# Fitting an antibody to a Cro/Cl family transcriptional regulator

A lysine on a loop of the target, a Cro/Cl family transcriptional regulator, meets both the heavy and light chains of the antibody Fv studied here. All structures and binding effects below are computed predictions, not experimental findings.

Target sequence: MEELRIYLNALSLEQQHIFAKACGTSLGYLRKAISKDQKLGAELCVCIELISDKAISRKHLRPYDWKNIWLELMPD

Starting design: VH: QITLKESGPTLVKPTQTLTLTCTFSGFSLATTYGSESWIRQPPGKALEWLASIDFFDIKYYNPSLKSRLTVTKDTSKNQVVLTMTNMDPVDTATYYCARGGTRAFHYWGQGTLVTVSS VL: DIQMTQSPSSLSTSVGDRVTITCRASQDIDNDLAWYQQKPGKAPKLLIYDASRLQSGVASRFSGSGSGTDFTFTISSLQPEDVATYFCQQDLKPPLTFGQGTKLEIK

Predicted starting complex, target first:
């Protein structure tokens, strides 16, 4: 979540709204989730990773259970 | 179909500044998420990543070269520009622009050879 | 920085043979590895991403495997058009780094 906070803070306010919309959510939702250290849904985590061009990893957003969600990312 | 084309000088003298332009066709930098990168390859040597710029104008630089590199994007011209200062003969290489999701490079320009020589 | 080391540096073999090239990362990169083919005077071409996923339009004789630090690229049956240099790239984090390449030739 810290990586997401840093990334958003590097954007202008307009770009922050554009980023959130591109991820299928709102800036308000993201800021609330960051503030509460709230676990984001799996689909949203994938979108954040893709839209940020991996500046924010889905593994960093879901550090404790990403292995149970994204089996294709597990070591062979 | 997506294509990338590098343009700029092919011969540069030591200490001069190199400016290379990548022109994108088949999509719009203004409306398409992703990042654009510059990569170089000295003759017979490994590829070296130089810089990237994403849709939101966030820039990433190779730390060993960061003081010499500037990457910018002009969405109105559908172009990304690399500037590299204080060129040296060791900087002689083929310079590529590239694009792709999640830092793997799905599309490459043909490359341009830049020779740094007196 | 994450260093990528390929083996062998060159390889000469016959049409129809199985080709194996290895890539080792200096630290754990999960499956964040790509493989490229480069022919002389041409730009690289992406073959494999996420260690094992075949890029669209790439022949099925190409495959990749591995995770963590040790990765393998395989051509199941070498064809004449596969003469090229092959290299790996880690895409976990900047600086993005490439292997030194493996030159593949036909006897």
């Amino acid at each position: 979540m810290e990586e997401l906070r840093i990334y958003l803070n590097a954007l202008s306010l307009e770009q922050q709204h554009i980023f959130a919309k591109a991820c299928g959510t709102s800036l308000g939702y993201l800021r609330k989730a960051i503030s509460k250290d709230q676990k984001l849904g799996a689909e949203l985590c994938v979108c954040i990773e893709l839209i940020s061009d991996k500046a924010i990893s889905r593994k960093h957003l879901r550090p404790y259970d990403w292995k149970n969600i994204w089996l294709e990312l597990m070591p062979d | 179909q997506i294509t990338l084309k590098e343009s700029g000088p092919t011969l540069v003298k030591p200490t001069q500044t190199l400016t290379l332009t990548c022109t994108f066709s088949g999509f719009s930098l203004a409306t398409t998420y992703g990042s654009e990168s510059w990569i170089r390859q000295p003759p017979g040597k490994a590829l070296e990543w130089l810089a990237s710029i994403d849709f939101f104008d966030i820039k990433y630089y190779n730390p060993s070269l960061k003081s010499r590199l500037t990457v910018t994007k002009d969405t109105s011209k559908n172009q990304v520009v690399l500037t590299m200062t204080n060129m040296d003969p060791v900087d002689t290489a083929t310079y590529y622009c590239a694009r792709g999701g999640t830092r793997a490079f799905h599309y490459w320009g043909q490359g341009t050879l830049v020779t740094v020589s007196s | 920085d994450i260093q990528m080391t390929q083996s062998p540096s060159s390889l000469s073999t016959s049409v129809g043979d199985r080709v194996t090239i290895t890539c080792r990362a200096s630290q754990d990169i999960d499956n964040d590895l790509a493989w490229y083919q480069q022919k002389p005077g041409k730009a690289p071409k992406l073959l494999i991403y996420d260690a094992s996923r075949l890029q669209s339009g790439v022949a099925s004789r190409f495959s990749g495997s591995g995770s963590g630090t040790d990765f393998t690229f395989t051509i199941s049956s070498l064809q004449p058009e596969d003469v090229a240099t092959y290299f790996c790239q880690q895409d976990l984090k900047p600086p993005l780094t490439f292997g030194q390449g493996t030159k593949l030739e036909i006897k």

Numbering is sequential along each chain. That lysine, target Lys54, forms salt bridges with light Asp32 and Asp91, while target Asp53 hydrogen-bonds to heavy Ser35. Heavy Tyr33, Phe56 and Ile58 cover a largely hydrophobic patch that includes target Leu11, Phe19, Ala22 and Ile51. Each round mutates the incumbent, the best design so far.

## Heavy Y33F and T102K

Problem: Do heavy Y33F and T102K make this binder stickier to the target?

Solution: Yes, it is predicted to be stickier, and both mutations carry forward. Heavy Phe33 covers target Ala22 and Ile51 as tyrosine did, and shedding the hydroxyl may suit these nonpolar partners. Heavy Lys102 keeps threonine's backbone hydrogen bond to target Lys54, loses that to Asp53 and reaches Ala55. Neither mutation can be credited alone.

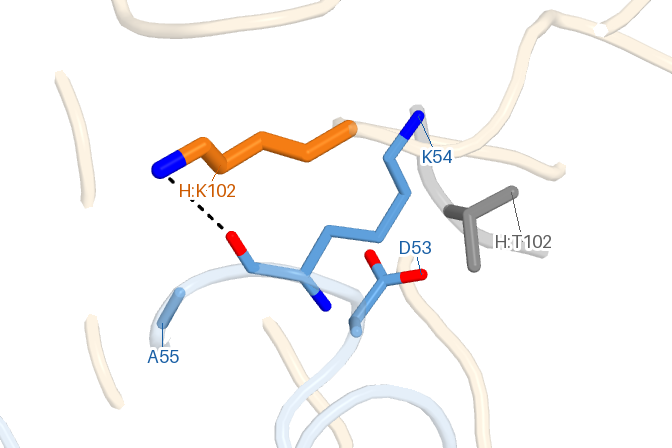
Heavy T102K beside target Asp53, Lys54 and Ala55, with the old binder laid onto the new pose (old side chain gray, new orange, target blue). Here and below, any dashes link polar atoms that lie close in one sampled model; the text counts only contacts that most of the models share.

## Heavy F33V and F56I

Problem: How would you describe the impact of heavy F33V and F56I on binding?

Solution: Strongly negative, by prediction, so the incumbent stays. Its heavy Phe33 and Phe56 both touch target Ile51, with Phe56 also spanning Leu11, Gln15, Ile18 and Phe19. The variant cannot be placed reliably, but smaller, branched side chains plausibly leave this patch underfilled.

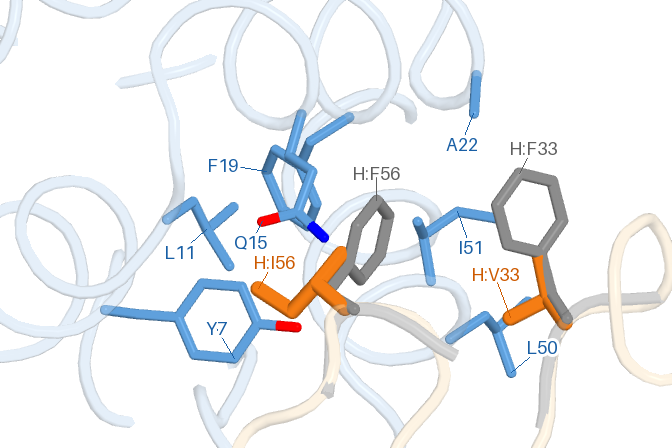
Heavy F33V and F56I, laid onto the earlier pose, near target Phe19, Ala22 and Ile51.

## Heavy I58Y and light D32L

Problem: Is the version with heavy I58Y and light D32L a better binder than the incumbent?

Solution: No, it is modelled as a poorer binder. Heavy Tyr58 adds target Tyr7 to isoleucine's contacts with Ala10 and Leu11, but heavy Phe56 loses target Gln15. Light Leu32 only grazes target Lys54, where aspartate made a salt bridge. Losing that charge pairing may outweigh the extra packing.

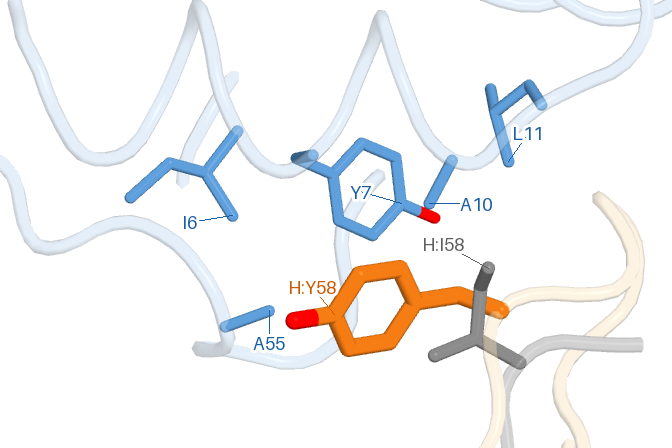
Heavy I58Y beside target Tyr7, Ala10 and Leu11.

## Light D30T and D91T

Problem: Do light D30T and D91T make the binder stickier?

Solution: Yes, it is computed to be stickier, and both mutations join the incumbent. Light Thr30 gives up a salt bridge to target Lys59 but rests against that residue and Leu73. Light Thr91 trades a salt bridge to target Lys54 for hydrogen bonding, and heavy Arg103 gains hydrogen bonds to the backbone of target Asp53 and Lys54. Threonine's methyl and hydroxyl may suit this mixed surface, and it costs less to strip of water than aspartate.

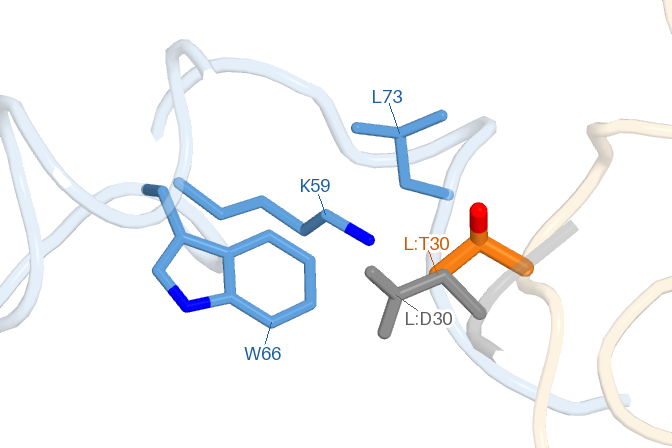
Light D30T beside target Lys59, Trp66 and Leu73.

## Heavy F56I and light T30Q

Problem: What impact do heavy F56I and light T30Q have on binding?

Solution: A very negative one is predicted. In the incumbent, heavy Phe56 lies against target Leu11, Gln15, Phe19 and Ile51, and light Thr30 against target Lys59 and Leu73. No trustworthy arrangement emerges for the variant. Round 2 shares F56I, which casts suspicion on the missing ring.

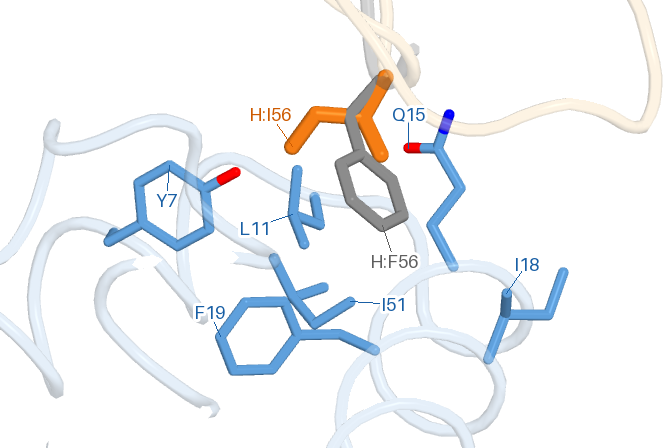
Heavy F56I, laid onto the earlier pose, near target Leu11, Phe19 and Ile51.

## Light T30I and D32W

Problem: Please check the version with light T30I and D32W: does it bind better than the incumbent?

Solution: No, it is expected to bind far more poorly. Light Thr30, beside target Lys59 and Leu73, loses its hydroxyl, and a bulky neutral ring replaces the light Asp32 that pairs with target Lys54. The new contacts are uncertain, but as in round 3, the lost charge is a plausible cause.

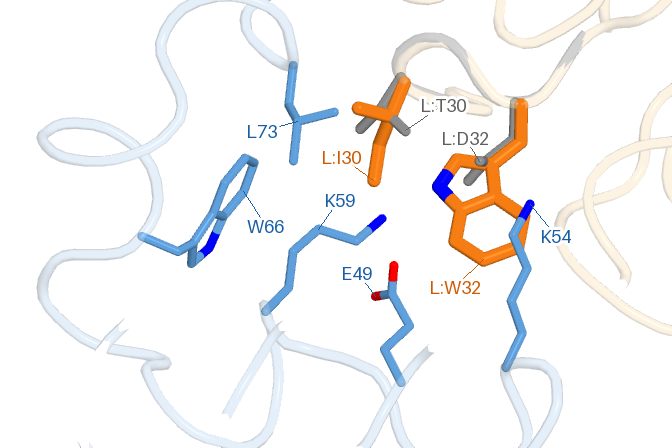
Light T30I and D32W, laid onto the earlier pose, near target Lys54, Lys59 and Leu73.

## Heavy K102G and light T91N

Problem: Do heavy K102G and light T91N make the binder stickier?

Solution: No, it is predicted to be about equally sticky, so neither is kept. Heavy Gly102 loses lysine's contact with target Leu50 and its backbone hydrogen bond to Lys54, keeping that to Asp53. Light Asn91 retains the backbone bond to target Lys54 but not threonine's side-chain bond. These changes may be minor, or may offset each other.

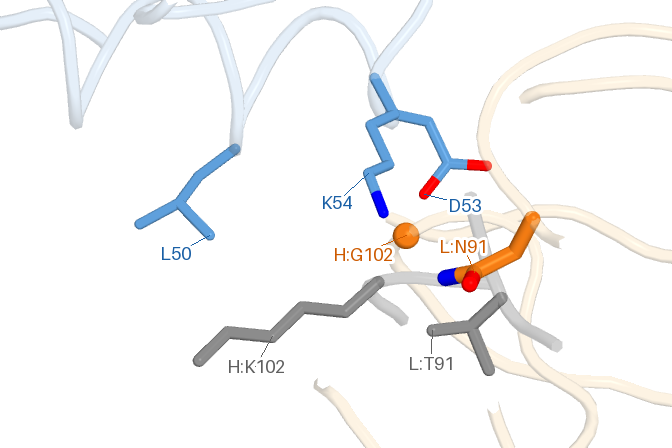
Heavy K102G and light T91N beside target Leu50, Asp53 and Lys54.

## Heavy D54L and F56L

Problem: How would you describe the impact of heavy D54L and F56L?

Solution: Sharply negative for modelled binding. Heavy Asp54 only brushes target Tyr7 and Ser52, whereas heavy Phe56 spreads across the hydrophobic patch. Leucine may be a poor substitute for that flat ring, although the variant's placement is too doubtful to show this.

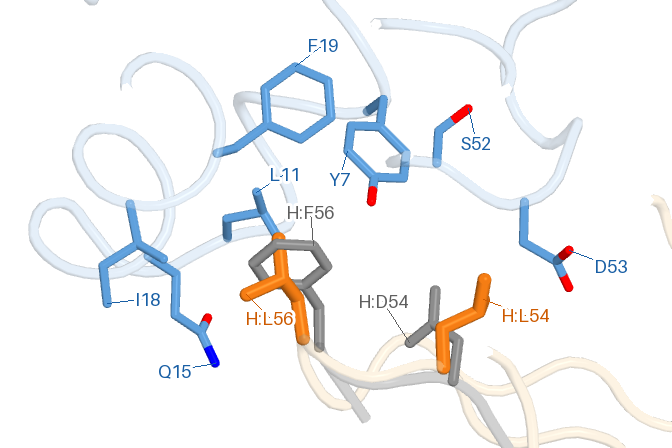
Heavy D54L and F56L near target Tyr7, Leu11, Phe19 and Ser52.

## Heavy F33V and I58V

Problem: Is the heavy F33V and I58V version a better binder than the incumbent?

Solution: No, it is predicted to be much poorer. Heavy Val33 loses target Ala22 and scarcely reaches Ile51, while heavy Val58 keeps target Tyr7 but loses Leu11. Heavy Phe56 also parts from target Gln15, and light Thr30 from target Lys59. Hydrophobic side chains apparently need enough reach here.

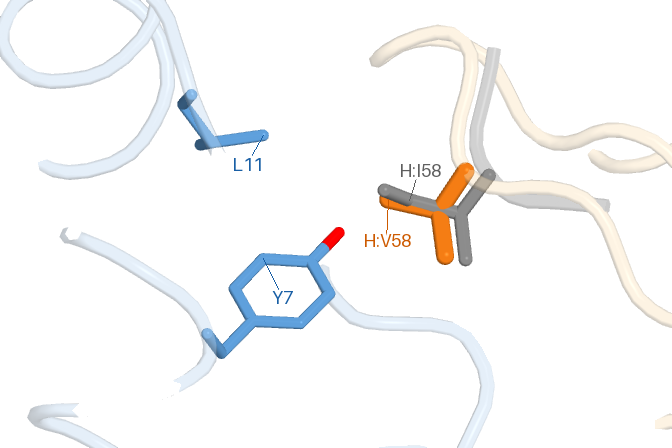
Heavy I58V beside target Tyr7 and Leu11.

## Heavy F33Y and light T91N

Problem: Do heavy F33Y and light T91N make the binder stickier?

Solution: No, it is computed to be less sticky. Heavy Tyr33 still covers target Ala22 and Ile51, but light Asn91 lacks threonine's side-chain hydrogen bond to target Lys54. Heavy Lys102 also loses its backbone bond to that lysine and approaches the like-charged target Arg58. These changes or the added hydroxyl could be responsible.

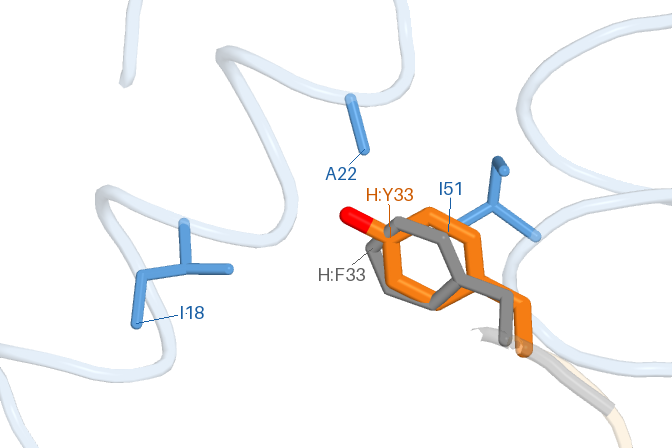
Heavy F33Y beside target Ile18, Ala22 and Ile51.

## Heavy F33Y and light T30D

Problem: What impact do heavy F33Y and light T30D have on binding?

Solution: A negative one, by prediction. Heavy Tyr33 keeps phenylalanine's contacts. Light Asp30 regains its salt bridge to target Lys59 but loses threonine's packing there and on Leu73, and light Ser67 loses a hydrogen bond to the backbone of target Met74. Close fit may matter more here than complementary charge.

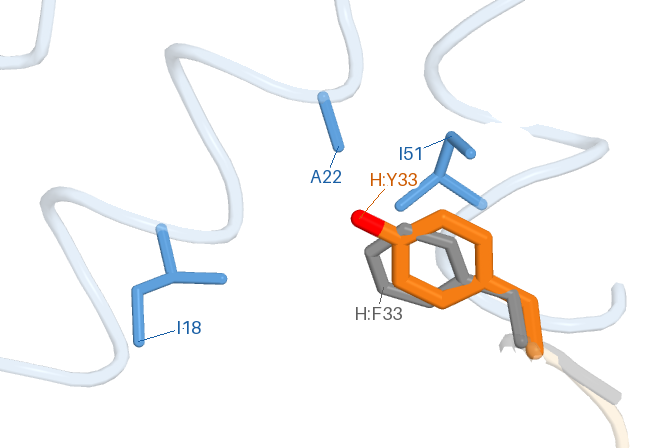
Heavy F33Y with target Ile18, Ala22 and Ile51.

## Heavy F56Y and light L92D

Problem: Could you check whether the version with heavy F56Y and light L92D binds better than the incumbent?

Solution: It is modelled as far poorer, with no dependable binding geometry. Heavy Tyr56 adds a hydroxyl to a ring that sits among target Leu11, Phe19 and Ile51, where burying it could be costly. Light Leu92 only skims target Lys54 and Lys59, but the new charge there may contribute too.

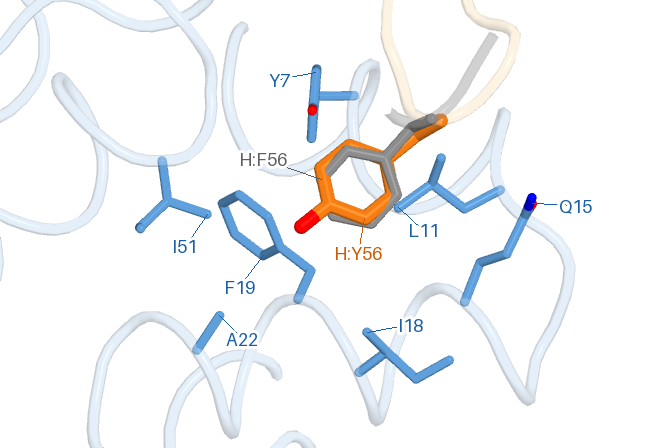
Heavy F56Y near target Leu11, Gln15, Phe19 and Ile51.

## Heavy F33Y and K59E

Problem: Do heavy F33Y and K59E make the binder stickier?

Solution: No, it is expected to be less sticky. Heavy position 59 has no lasting target contact as lysine or glutamate, and heavy Tyr33 still touches target Ala22 and Ile51, so the contacts do not explain the decline. With rounds 10 and 11, it suggests a cost to tyrosine's hydroxyl.

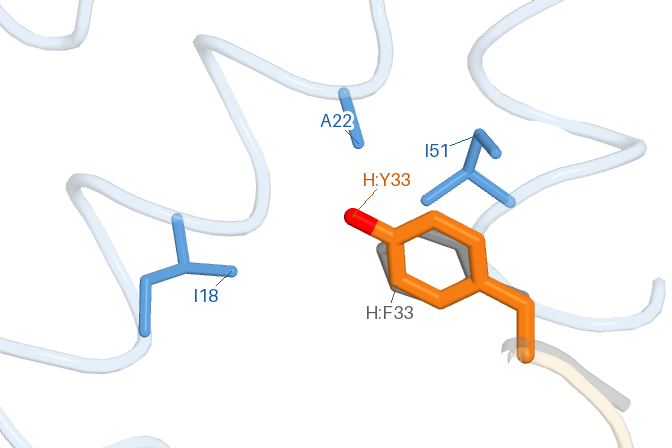
Heavy F33Y near target Ile18, Ala22 and Ile51.

## Heavy F33L and I58V

Problem: How would you describe the impact of heavy F33L and I58V?

Solution: Strongly negative for predicted binding. Heavy Leu33 loses target Ala22 and hardly meets Ile51, heavy Val58 again loses target Leu11, and light Thr30 leaves target Lys59. Leucine seems no substitute for the ring, though I58V, shared with round 9, could drive both declines.

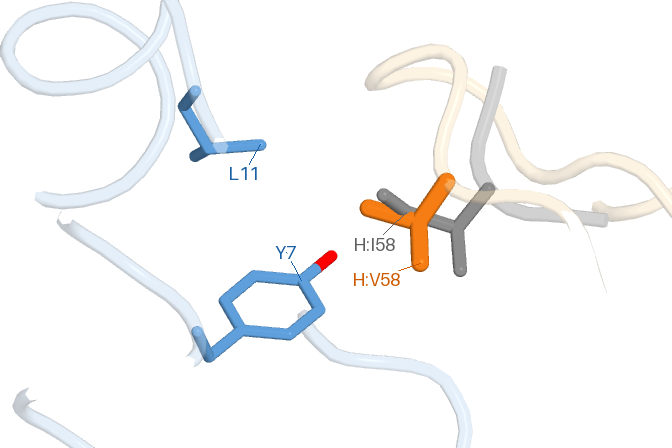
Heavy I58V with target Tyr7 and Leu11.

## Heavy F55V and K102W

Problem: Is the heavy F55V and K102W version a better binder than the incumbent?

Solution: No, it is computed to be much poorer. Heavy Trp102 keeps lysine's contacts and adds packing against target Lys54. However, heavy Val55 loses phenylalanine's faint touch on target Ile18, and heavy Phe56 comes away from target Ile51. Heavy Phe55 may brace its neighbour, or tryptophan's bulk may shift the fit.

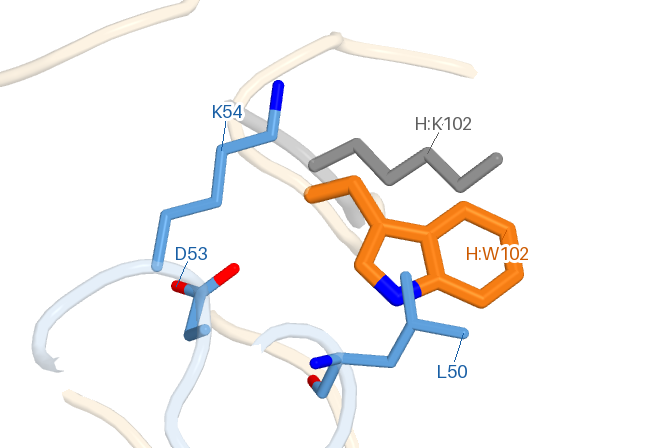
Heavy K102W beside target Leu50, Asp53 and Lys54.

## Heavy S35K and light T91E

Problem: Do heavy S35K and light T91E make the binder stickier?

Solution: No, it is predicted to be far less sticky. Heavy Ser35 and light Thr91 hydrogen-bond to target Asp53 and Lys54, respectively. Their replacements offer complementary charges, yet no convincing complex results. Long, charged side chains may not fit where short hydroxyl-bearing ones do.

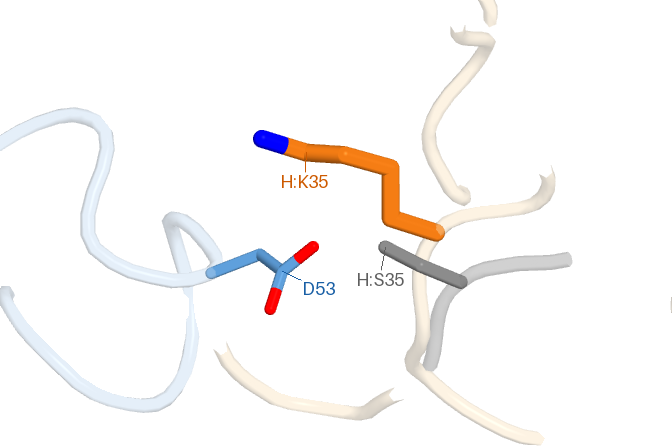
Heavy S35K beside target Asp53.

## Heavy G101L and K102G

Problem: What impact do heavy G101L and K102G have on binding?

Solution: A positive one is predicted, and both are kept. Heavy Leu101, like glycine before it, only grazes target Asp53. Heavy Gly102 gives up target Leu50 but retains backbone hydrogen bonds to Asp53 and Lys54, while light Ser67 gains a backbone hydrogen bond to target Asp76. These contacts explain little; the pair may favor a better-fitting CDR-H3 shape.

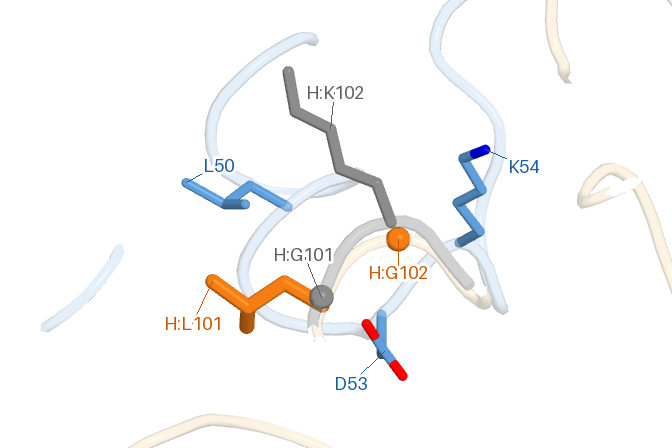
Heavy G101L and K102G beside target Leu50, Asp53 and Lys54.

## What this target wants

Round 17 yields the best design overall, carrying heavy Y33F, G101L and T102G with light D30T and D91T. It is predicted to bind far better than the start, with moderate confidence in its modelled interface.

Final design: VH: QITLKESGPTLVKPTQTLTLTCTFSGFSLATTFGSESWIRQPPGKALEWLASIDFFDIKYYNPSLKSRLTVTKDTSKNQVVLTMTNMDPVDTATYYCARGLGRAFHYWGQGTLVTVSS VL: DIQMTQSPSSLSTSVGDRVTITCRASQDITNDLAWYQQKPGKAPKLLIYDASRLQSGVASRFSGSGSGTDFTFTISSLQPEDVATYFCQQTLKPPLTFGQGTKLEIK

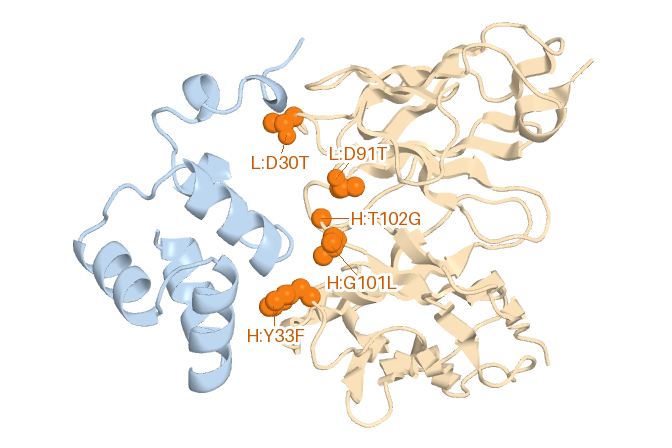
The whole final complex, with the target pale blue, the binder pale orange and side chains that differ from the start as orange spheres.

Because mutations come in pairs, preferences at single positions remain inferences. On the hydrophobic patch, the predictions favor phenylalanine at heavy 33, against target Ala22 and Ile51, and at heavy 56, against target Leu11, Gln15, Phe19 and Ile51. They also favor keeping heavy Phe55 alongside, and heavy Ile58 against target Tyr7 and Leu11. Variants with smaller side chains or tyrosine in this group fare worse.

Around target Asp53 and Lys54, the predictions favor short hydrogen-bonding side chains at heavy Ser35 and light Thr91, a salt bridge from light Asp32, and heavy Arg103 bonding to the target backbone. Heavy 102 hydrogen-bonds through its own backbone, so glycine serves when paired with heavy Leu101. Farther along, the favored design rests light Thr30 on target Lys59 and Leu73, while framework light Ser67 bonds to target Met74 and Asp76.

Above all, the predictions argue against trimming the aromatic rings, replacing light Asp32 with a hydrophobic residue, or adding a charge merely because the target has an opposite one nearby.